The target was a DUF1330 domain-containing protein from Alphaproteobacteria.

Target sequence: MAAYLVARAHLTDMAKFQHYAENVPEVMKKYGGKPIARDPEKITLEGDEQPGLVAVFEFPDRDAVVAFYNDPAYQVLKASREGAGTLHLVAVSGV

Starting nanobody, numbered sequentially along the chain: QVQLQESGGGLVQAGGSLRLSCAASGNTRSIYIIGWYRQAPGKEREFVAAINTEGITSYADSVKGRFTISRDNAKNTVYLQMNSLKPEDTAVYYCASLFGEYWGQGTQVTVSS

Structure prediction before any mutation:
Amino acid sequence: MAAYLVARAHLTDMAKFQHYAENVPEVMKKYGGKPIARDPEKITLEGDEQPGLVAVFEFPDRDAVVAFYNDPAYQVLKASREGAGTLHLVAVSGV
Amino acid sequence: QVQLQESGGGLVQAGGSLRLSCAASGNTRSIYIIGWYRQAPGKEREFVAAINTEGITSYADSVKGRFTISRDNAKNTVYLQMNSLKPEDTAVYYCASLFGEYWGQGTQVTVSS
């Protein structure tokens, strides 16, 4: 059953995010992850407009999302984006 | 779909100025970050500047104090004002979304000594 990484990010120092953004896709692909939705097409339907972007990535299962997150290569990339902004990452199972 | 189109490149003498424009069209209402990148012959593409929808800006160290990025939301256009140009700034300049989903065709900037 597919699972999803849902990312919310509010970036305030885009230079610090560049290396992460360019290299994360290769690590994600190792675990079967792929983008299925992301900015630039976010539209606020209800509530106050929230700054930042939303991205959704599909994985084969929730264990794959967690394995991706715990991969040492990902953790190095996560460190490289320190100070770039606020990121919230959650993994959810599909139905 | 989003299309990005650069303009404003050209030949300029060292110490001069140029203003690049990146016009966005199509389904552009929520593009969060647009940035400028440049690539000189034989070199890797490098980050130059970026701006988000709130007007927060970031610059590469090599252009801080000389380049200014700005955004006109009414025109869906991002500008790069380039002052005090140096021969080392010679490159093809591209505008792009943060994750590289959308790229412009590029505009040549040539700075002669």
């Amino acid at each position: 059953m597919a699972a999803y990484l849902v990312a919310r990010a509010h970036l305030t120092d885009m230079a610090k995010f560049q290396h992460y953004a360019e290299n994360v896709p290769e690590v994600m692909k190792k675990y079967g992850g792929k983008p299925i939705a992301r900015d630039p097409e976010k539209i606020t339907l209800e509530g106050d407009e929230q700054p930042g972007l939303v991205a959704v990535f599909e994985f084969p299962d929730r264990d794959a999302v967690v394995a991706f997150y715990n991969d040492p290569a990902y953790q190095v990339l996560k460190a490289s984006r320190e100070g770039a902004g606020t990121l919230h990452l959650v993994a959810v199972s599909g139905v | 779909q989003v299309q990005l189109q650069e303009s404003g490149g050209g030949l300029v003498q060292a110490g001069g100025s140029l203003r690049l424009s990146c016009a966005a069209s199509g389904n552009t209402r929520s593009i969060y970050i647009i940035g400028w990148y440049r690539q000189a012959p034989g070199k890797e593409r490098e980050f130059v500047a970026a701006i988000n929808t709130e007007g927060i800006t970031s610059y590469a160290d090599s252009v801080k104090g000389r380049f200014t990025i700005s955004r006109d939301n009414a025109k869906n256009t991002v500008y790069l004002q380039m002052n005090s140009l140096k021969p080392e700034d010679t490159a093809v300049y591209y505008c792009a979304s943060l994750f590289g989903e959308y790229w412009g065709q590029g505009t040549q900037v040539t700075v002669s000594s």

All structures and binding effects described here were predicted by computation, and none was measured in the laboratory.

## Step 1: Positions 32, 33 and 58

Tyr32→Gly + Ile33→Ala + Ser58→Ala made predicted binding much weaker. In CDR1, Tyr32 had hydrogen-bonded to the target's Leu11 backbone and lain against Gly52 and Leu53, while Ile33 touched Leu11 and Met14. Ser58 in CDR2 had bonded to the target's Met14 backbone. With all three trimmed, no reliable pose emerged, and the start remained the working design.

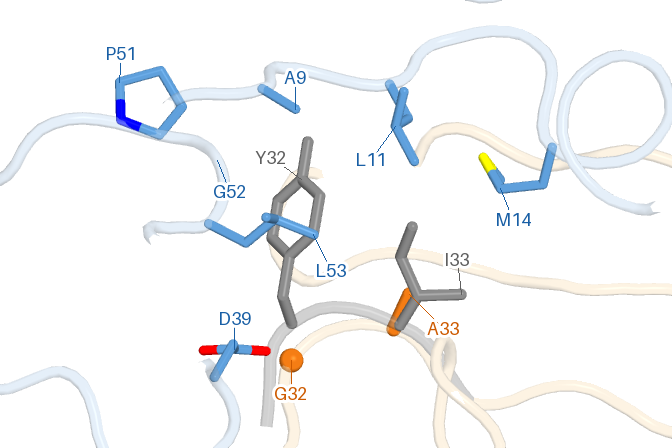
Tyr32→Gly + Ile33→Ala overlaid on the earlier pose near target Leu11, Met14 and Leu53, with old side chains gray, new ones orange and target residues blue. Each close-up shows one of several predicted models, with close polar atoms joined by dashes; only those that persist from model to model count as bonds in the text.

## Step 2: Positions 32 and 101

With Tyr32→Phe + Glu101→Phe, the modelled interaction got weaker. The pair removed the hydroxyl available to the target's Leu11 backbone and the CDR3 charge that paired with its Arg38. Either loss could have mattered, but the pose was too uncertain to tell.

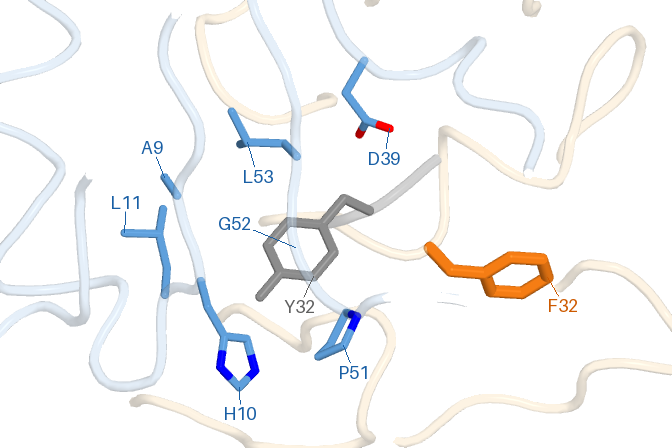
Tyr32→Phe overlaid on the earlier pose near target Leu11, Gly52 and Leu53.

## Step 3: Position 101

Glu101→His was predicted to be tolerated, with essentially no change, and was not kept. Histidine gave up the salt bridge to the target's Arg38 and rested on Pro40, which also gained a backbone hydrogen bond with the binder's Tyr32. The salt bridge thus seemed replaceable.

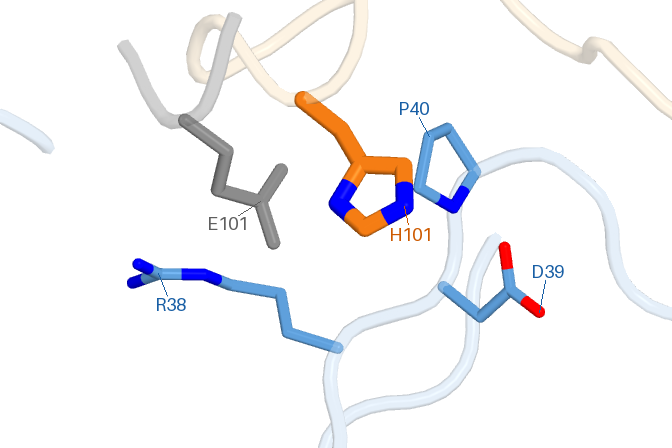
Glu101→His beside target Arg38, Asp39 and Pro40.

## Step 4: Position 29

Predicted binding was stronger with Arg29→Gln, which entered the working design. Arginine at this CDR1 position had found no lasting partner, whereas glutamine settled against the target's Glu41 and Ile43. The shorter, neutral side chain probably fitted this loop more easily.

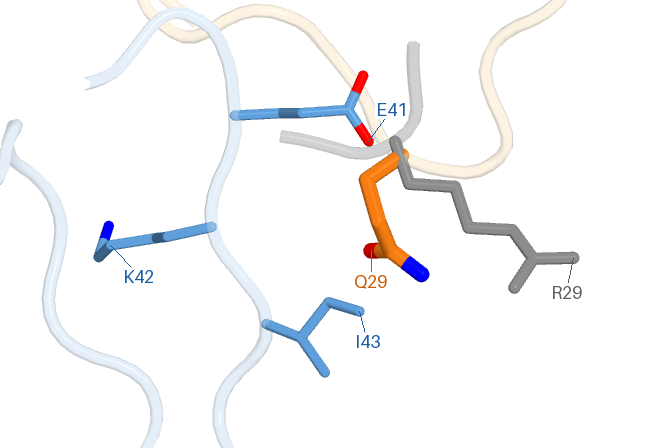
Arg29→Gln beside target Glu41, Lys42 and Ile43.

## Step 5: Positions 32, 51 and 102

Tyr32→Ala + Ile51→Phe + Tyr102→Val was predicted to be damaging. Ala32 only grazed the target's Glu41, losing the tyrosine's hydrogen bonds and packing, and Val102 lost contact with its Pro40. Binder position 51 merely brushed the target's Met14 either way. The pose shifted, plausibly because both tyrosines had helped hold it.

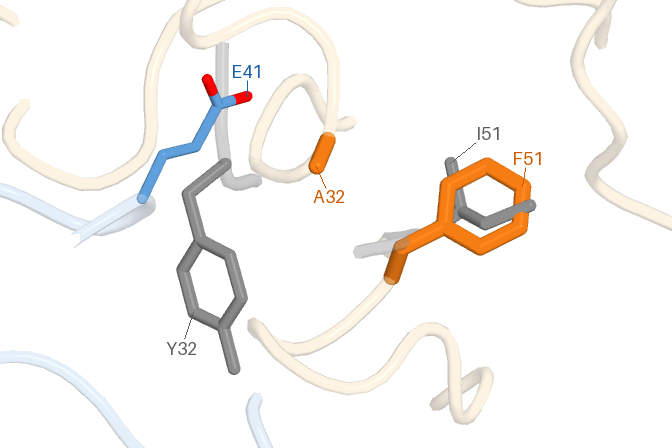
Tyr32→Ala + Ile51→Phe with target Glu41, the old binder overlaid on the new pose.

## Step 6: Positions 50, 98 and 101

The modelled interaction got stronger with Ala50→Tyr + Leu98→Ile + Glu101→Asp, and all three were carried forward. Ala50 had reached only the target's Met14; tyrosine also covered Ala15 and hydrogen-bonded to Gln18, which the framework's Tyr37 and Phe47 released. Ile98 added the target's Leu53 to its Phe17 contact, and Asp101 preserved the bridge to Arg38. Broader packing may explain the gain, though no edit was isolated.

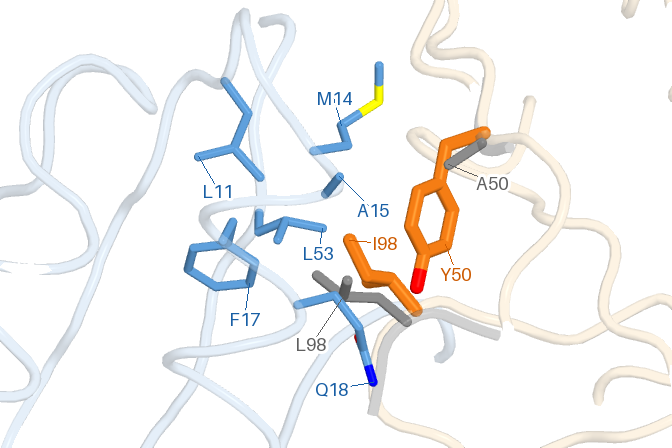
Leu98→Ile + Ala50→Tyr near target Met14, Ala15, Phe17, Gln18 and Leu53.

## Step 7: Position 57

Thr57→Met left predicted binding much weaker. Both side chains only skimmed the target's Met14, but the binder's Tyr50 lost its Ala15 contact and Gln18 hydrogen bond, and Phe99 left the target's Phe17. The damage appeared indirect, perhaps from a disturbed CDR2.

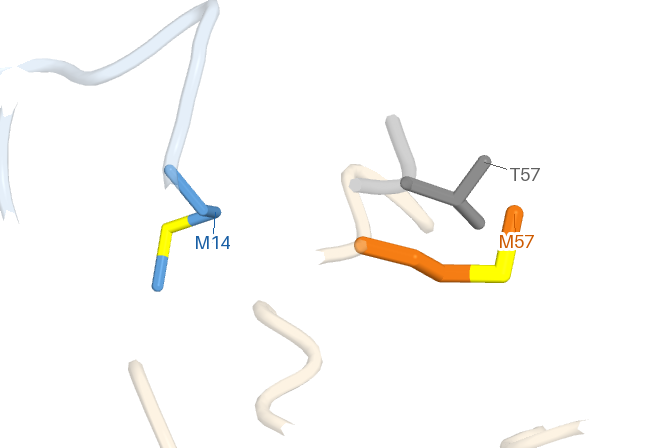
Thr57→Met beside target Met14.

## Step 8: Positions 54, 58 and 102

Glu54→Thr + Ser58→Ala + Tyr102→Asp was predicted to be highly damaging, and no dependable pose formed. The original residues had hydrogen-bonded to the target's His10, Met14 backbone and Glu41, respectively. Aspartate might also have repelled that glutamate, but the blame could not be divided.

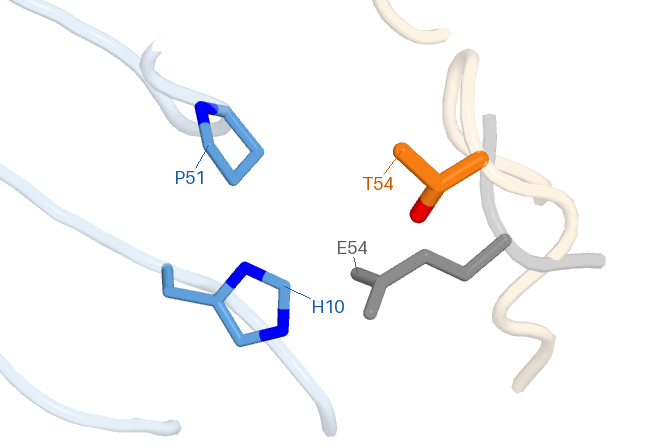
Glu54→Thr near target His10 and Pro51.

## Step 9: Position 100

After Gly100→Met, the modelled interaction got far weaker. Neither residue held the target, yet the binder's Val2 lost its Pro40 and Glu41 contacts, and Gln29 lost its bond to the target's Thr44 backbone. Glycine may have allowed a CDR3 conformation that methionine could not adopt.

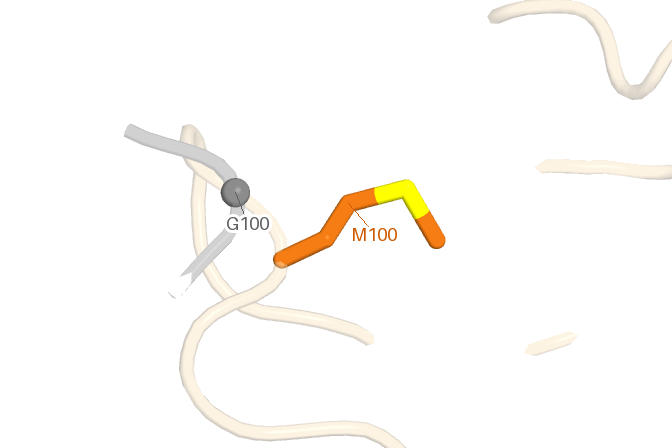
Gly100→Met, with no target residue close enough to be drawn.

## Step 10: Positions 32 and 56

Predicted binding was much weaker for Tyr32→Val + Ile56→Tyr. Valine lacked the reach and hydroxyl with which Tyr32 had engaged the target's His10, Leu11 and Pro51 through Leu53. Tyr56 added bulk where isoleucine had met the target's Thr12. Without a credible pose, the cause stayed uncertain.

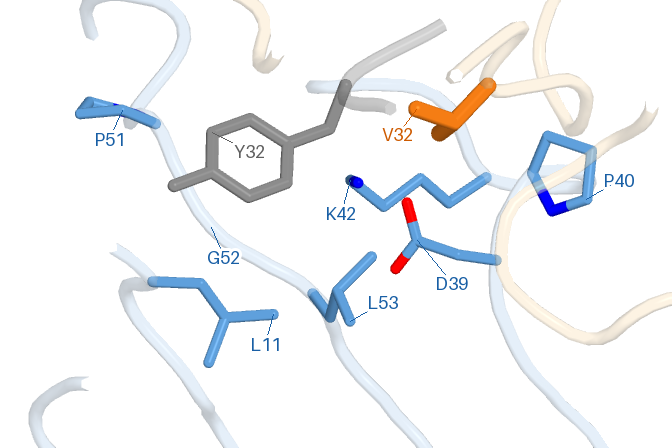
Tyr32→Val overlaid on the earlier pose near target Leu11, Pro51, Gly52 and Leu53.

## Step 11: Positions 28 and 30

Thr28→Ile + Ser30→His was predicted to be severely damaging. Both original residues had made only glancing contact. Ile28 found no partner, while His30 packed against the target's Glu41 and Ile43 and made a backbone bond with Lys42. The binder's Val2 and Gln29 lost contacts on that same loop, suggesting that histidine displaced more useful interactions.

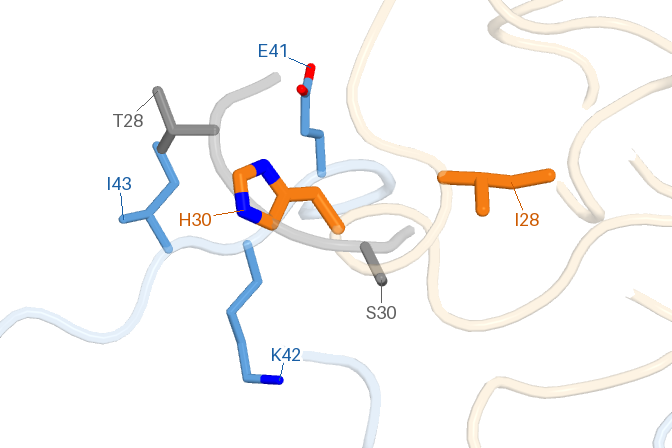
Ser30→His + Thr28→Ile beside target Glu41, Lys42 and Ile43.

## Step 12: Positions 33 and 50

Ile33→Phe + Tyr50→Ala made the modelled interaction far weaker, leaving no trustworthy pose. Alanine could not span the target's Met14, Ala15 and Gln18 as tyrosine had. Since the starting design had docked with Ala50, crowding by Phe33 among the target's Leu11, Met14 and Leu53 may have contributed.

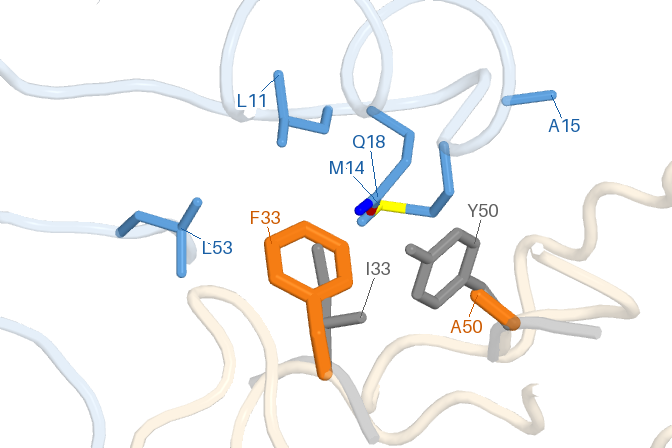
Ile33→Phe + Tyr50→Ala near target Leu11, Met14, Ala15, Gln18 and Leu53.

## Step 13: Positions 56 and 98

With Ile56→Trp + Ile98→His, predicted binding was much weaker. Trp56 still touched the target's Thr12, but His98 exchanged Phe17 for Pro40 while keeping Leu53. The pose moved, and the binder's Gln29 lost its hydrogen bonds to the target's Thr44 and Glu49. A polar ring probably suited the hydrophobic patch poorly, though tryptophan could share the blame.

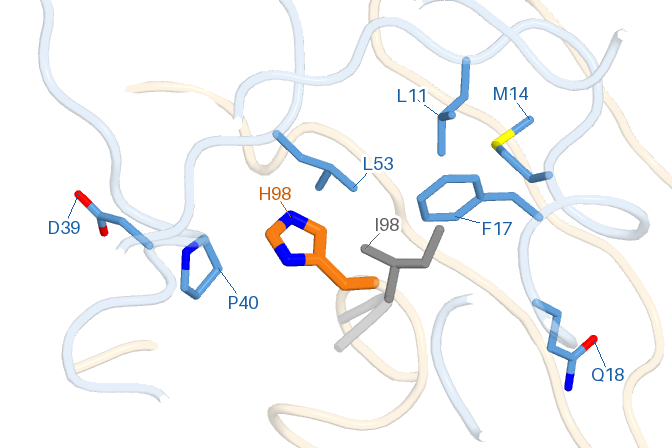
Ile98→His near target Phe17, Pro40 and Leu53.

## Step 14: Positions 33 and 58

Ile33→Val + Ser58→Thr was predicted to be advantageous, and both edits joined the working design. Threonine kept serine's hydrogen bond to the target's Met14 backbone and added packing against Met14 and Ala15, presumably through its extra methyl. Val33 retained only the target's Met14, while the binder's Tyr32 picked up packing on Leu11. The gain came despite lost hydrogen bonds from the binder's Gln29 and Tyr50.

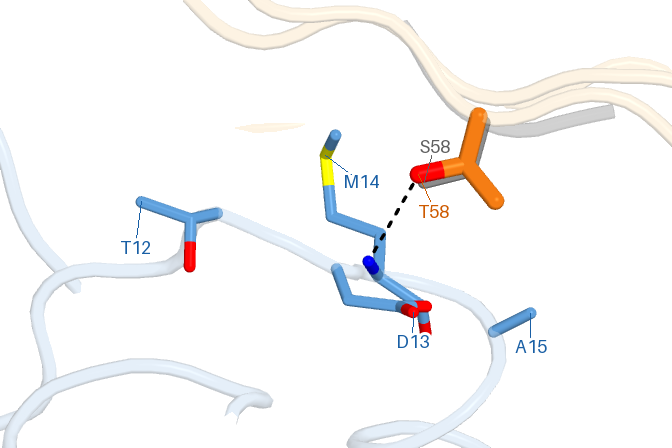
Ser58→Thr beside target Thr12, Asp13, Met14 and Ala15.

## Step 15: Position 29

The modelled interaction got much weaker with Gln29→Arg. Glutamine had packed against the target's Lys42, Ile43 and Glu49 and hydrogen-bonded to both the backbone and side chain of Thr44. Arginine held none of these, and the binder's Val2 and Ser30 also lost contacts. The amide appeared to secure this whole edge.

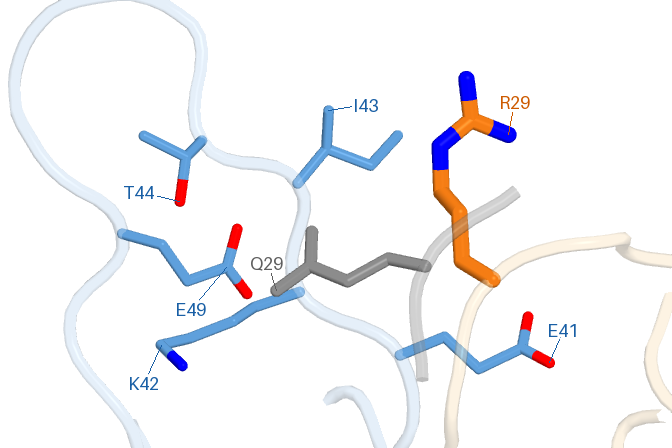
Gln29→Arg near target Lys42, Ile43, Thr44 and Glu49.

## Step 16: Positions 29 and 58

Gln29→Arg + Thr58→Ser made predicted binding far weaker. Arginine again had no stable partner. Serine kept the bond to the target's Met14 backbone but lost the packing on Met14 and Ala15. Arginine alone had produced a large drop, so serine's share was unclear.

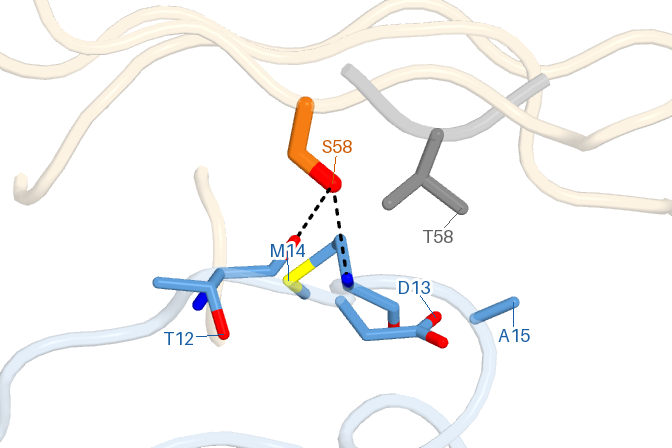
Thr58→Ser beside target Thr12, Asp13, Met14 and Ala15.

## Step 17: Positions 50 and 97

Tyr50→Thr + Ser97→Asn was predicted to be damaging. Thr50 kept the target's Met14 but fell short of Ala15 and Gln18, and the framework's Tyr37 reclaimed Gln18. Asn97 only brushed the target's Asp39 and Pro40, where serine had packed against the proline. Looser packing at both sites probably outweighed the recovered contact.

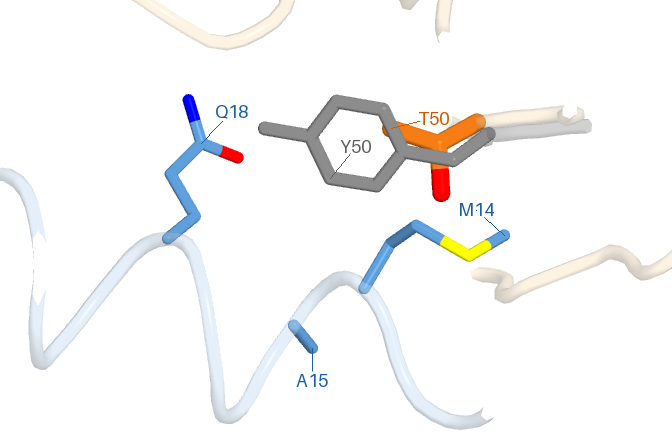
Tyr50→Thr near target Met14, Ala15 and Gln18.

## Step 18: Positions 32 and 99

Predicted binding was much weaker after Tyr32→Glu + Phe99→Leu. Glu32 hydrogen-bonded to the target's Gly52 backbone instead of Leu11's and no longer packed against Leu11 or Pro51. Leu99 kept the target's Phe17 and Arg38 but lost Ala21, Asp39 and Leu53. Neither replacement seemed able to fill the space of an aromatic ring.

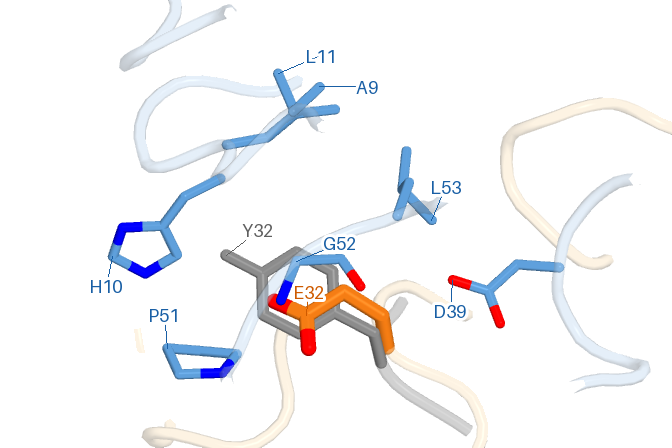
Tyr32→Glu near target Leu11, Pro51, Gly52 and Leu53.

## Step 19: Positions 30 and 31

Ser30→Asn + Ile31→Pro left the modelled interaction far weaker and the pose unresolved. Ser30 had bonded through its backbone to the target's Glu49, and Ile31 had rested on Pro40. Proline restricts the backbone and may have distorted CDR1, although it was not tested alone.

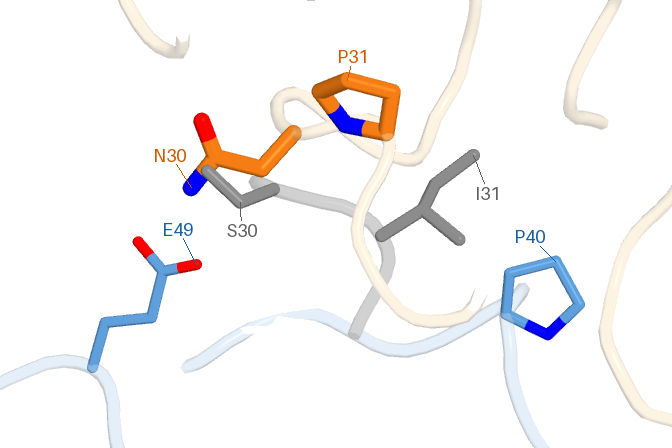
Ser30→Asn + Ile31→Pro overlaid on the earlier pose near target Pro40 and Glu49.

## What the predictions favored

The best design was the one from step 14, carrying Arg29→Gln + Ile33→Val + Ala50→Tyr + Ser58→Thr + Leu98→Ile + Glu101→Asp. Its interface was confidently modelled, and its predicted binding was much stronger than the start's.

Final sequence: QVQLQESGGGLVQAGGSLRLSCAASGNTQSIYVIGWYRQAPGKEREFVAYINTEGITTYADSVKGRFTISRDNAKNTVYLQMNSLKPEDTAVYYCASIFGDYWGQGTQVTVSS

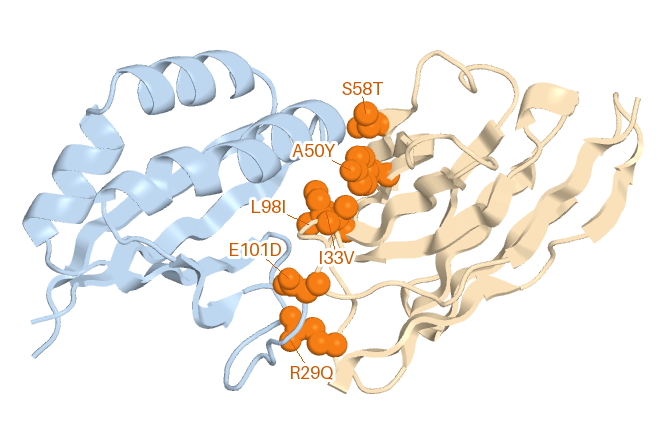
The final complex, with the target pale blue, the binder pale orange and side chains differing from the start as orange spheres.

Along the target's Pro40 to Glu49 stretch, the predictions favored a neutral amide at binder position 29, the clearest single-edit result, with Val2, Ser30, Ile31 and Tyr102 alongside. Tyr32 linked the target's Leu11 backbone to Pro51 through Leu53, and every variant replacing it fared worse, though always with other edits.

Around the target's Met14 to Ala21 region, the predictions favored close packing: a compact valine at binder position 33, tyrosine at 50, threonine's hydroxyl and methyl at 58, an aliphatic side chain at 98 and phenylalanine at 99. That evidence came from combined edits. An acid at 101 paired with the target's Arg38 but appeared replaceable.

The models argued against arginine at binder position 29 and, less directly, against stripping the interface aromatics or adding bulk at 30, 33 and 56. They also favored leaving Thr57 and Gly100 in place, since methionine at either was predicted to be highly damaging despite little or no contact with the target.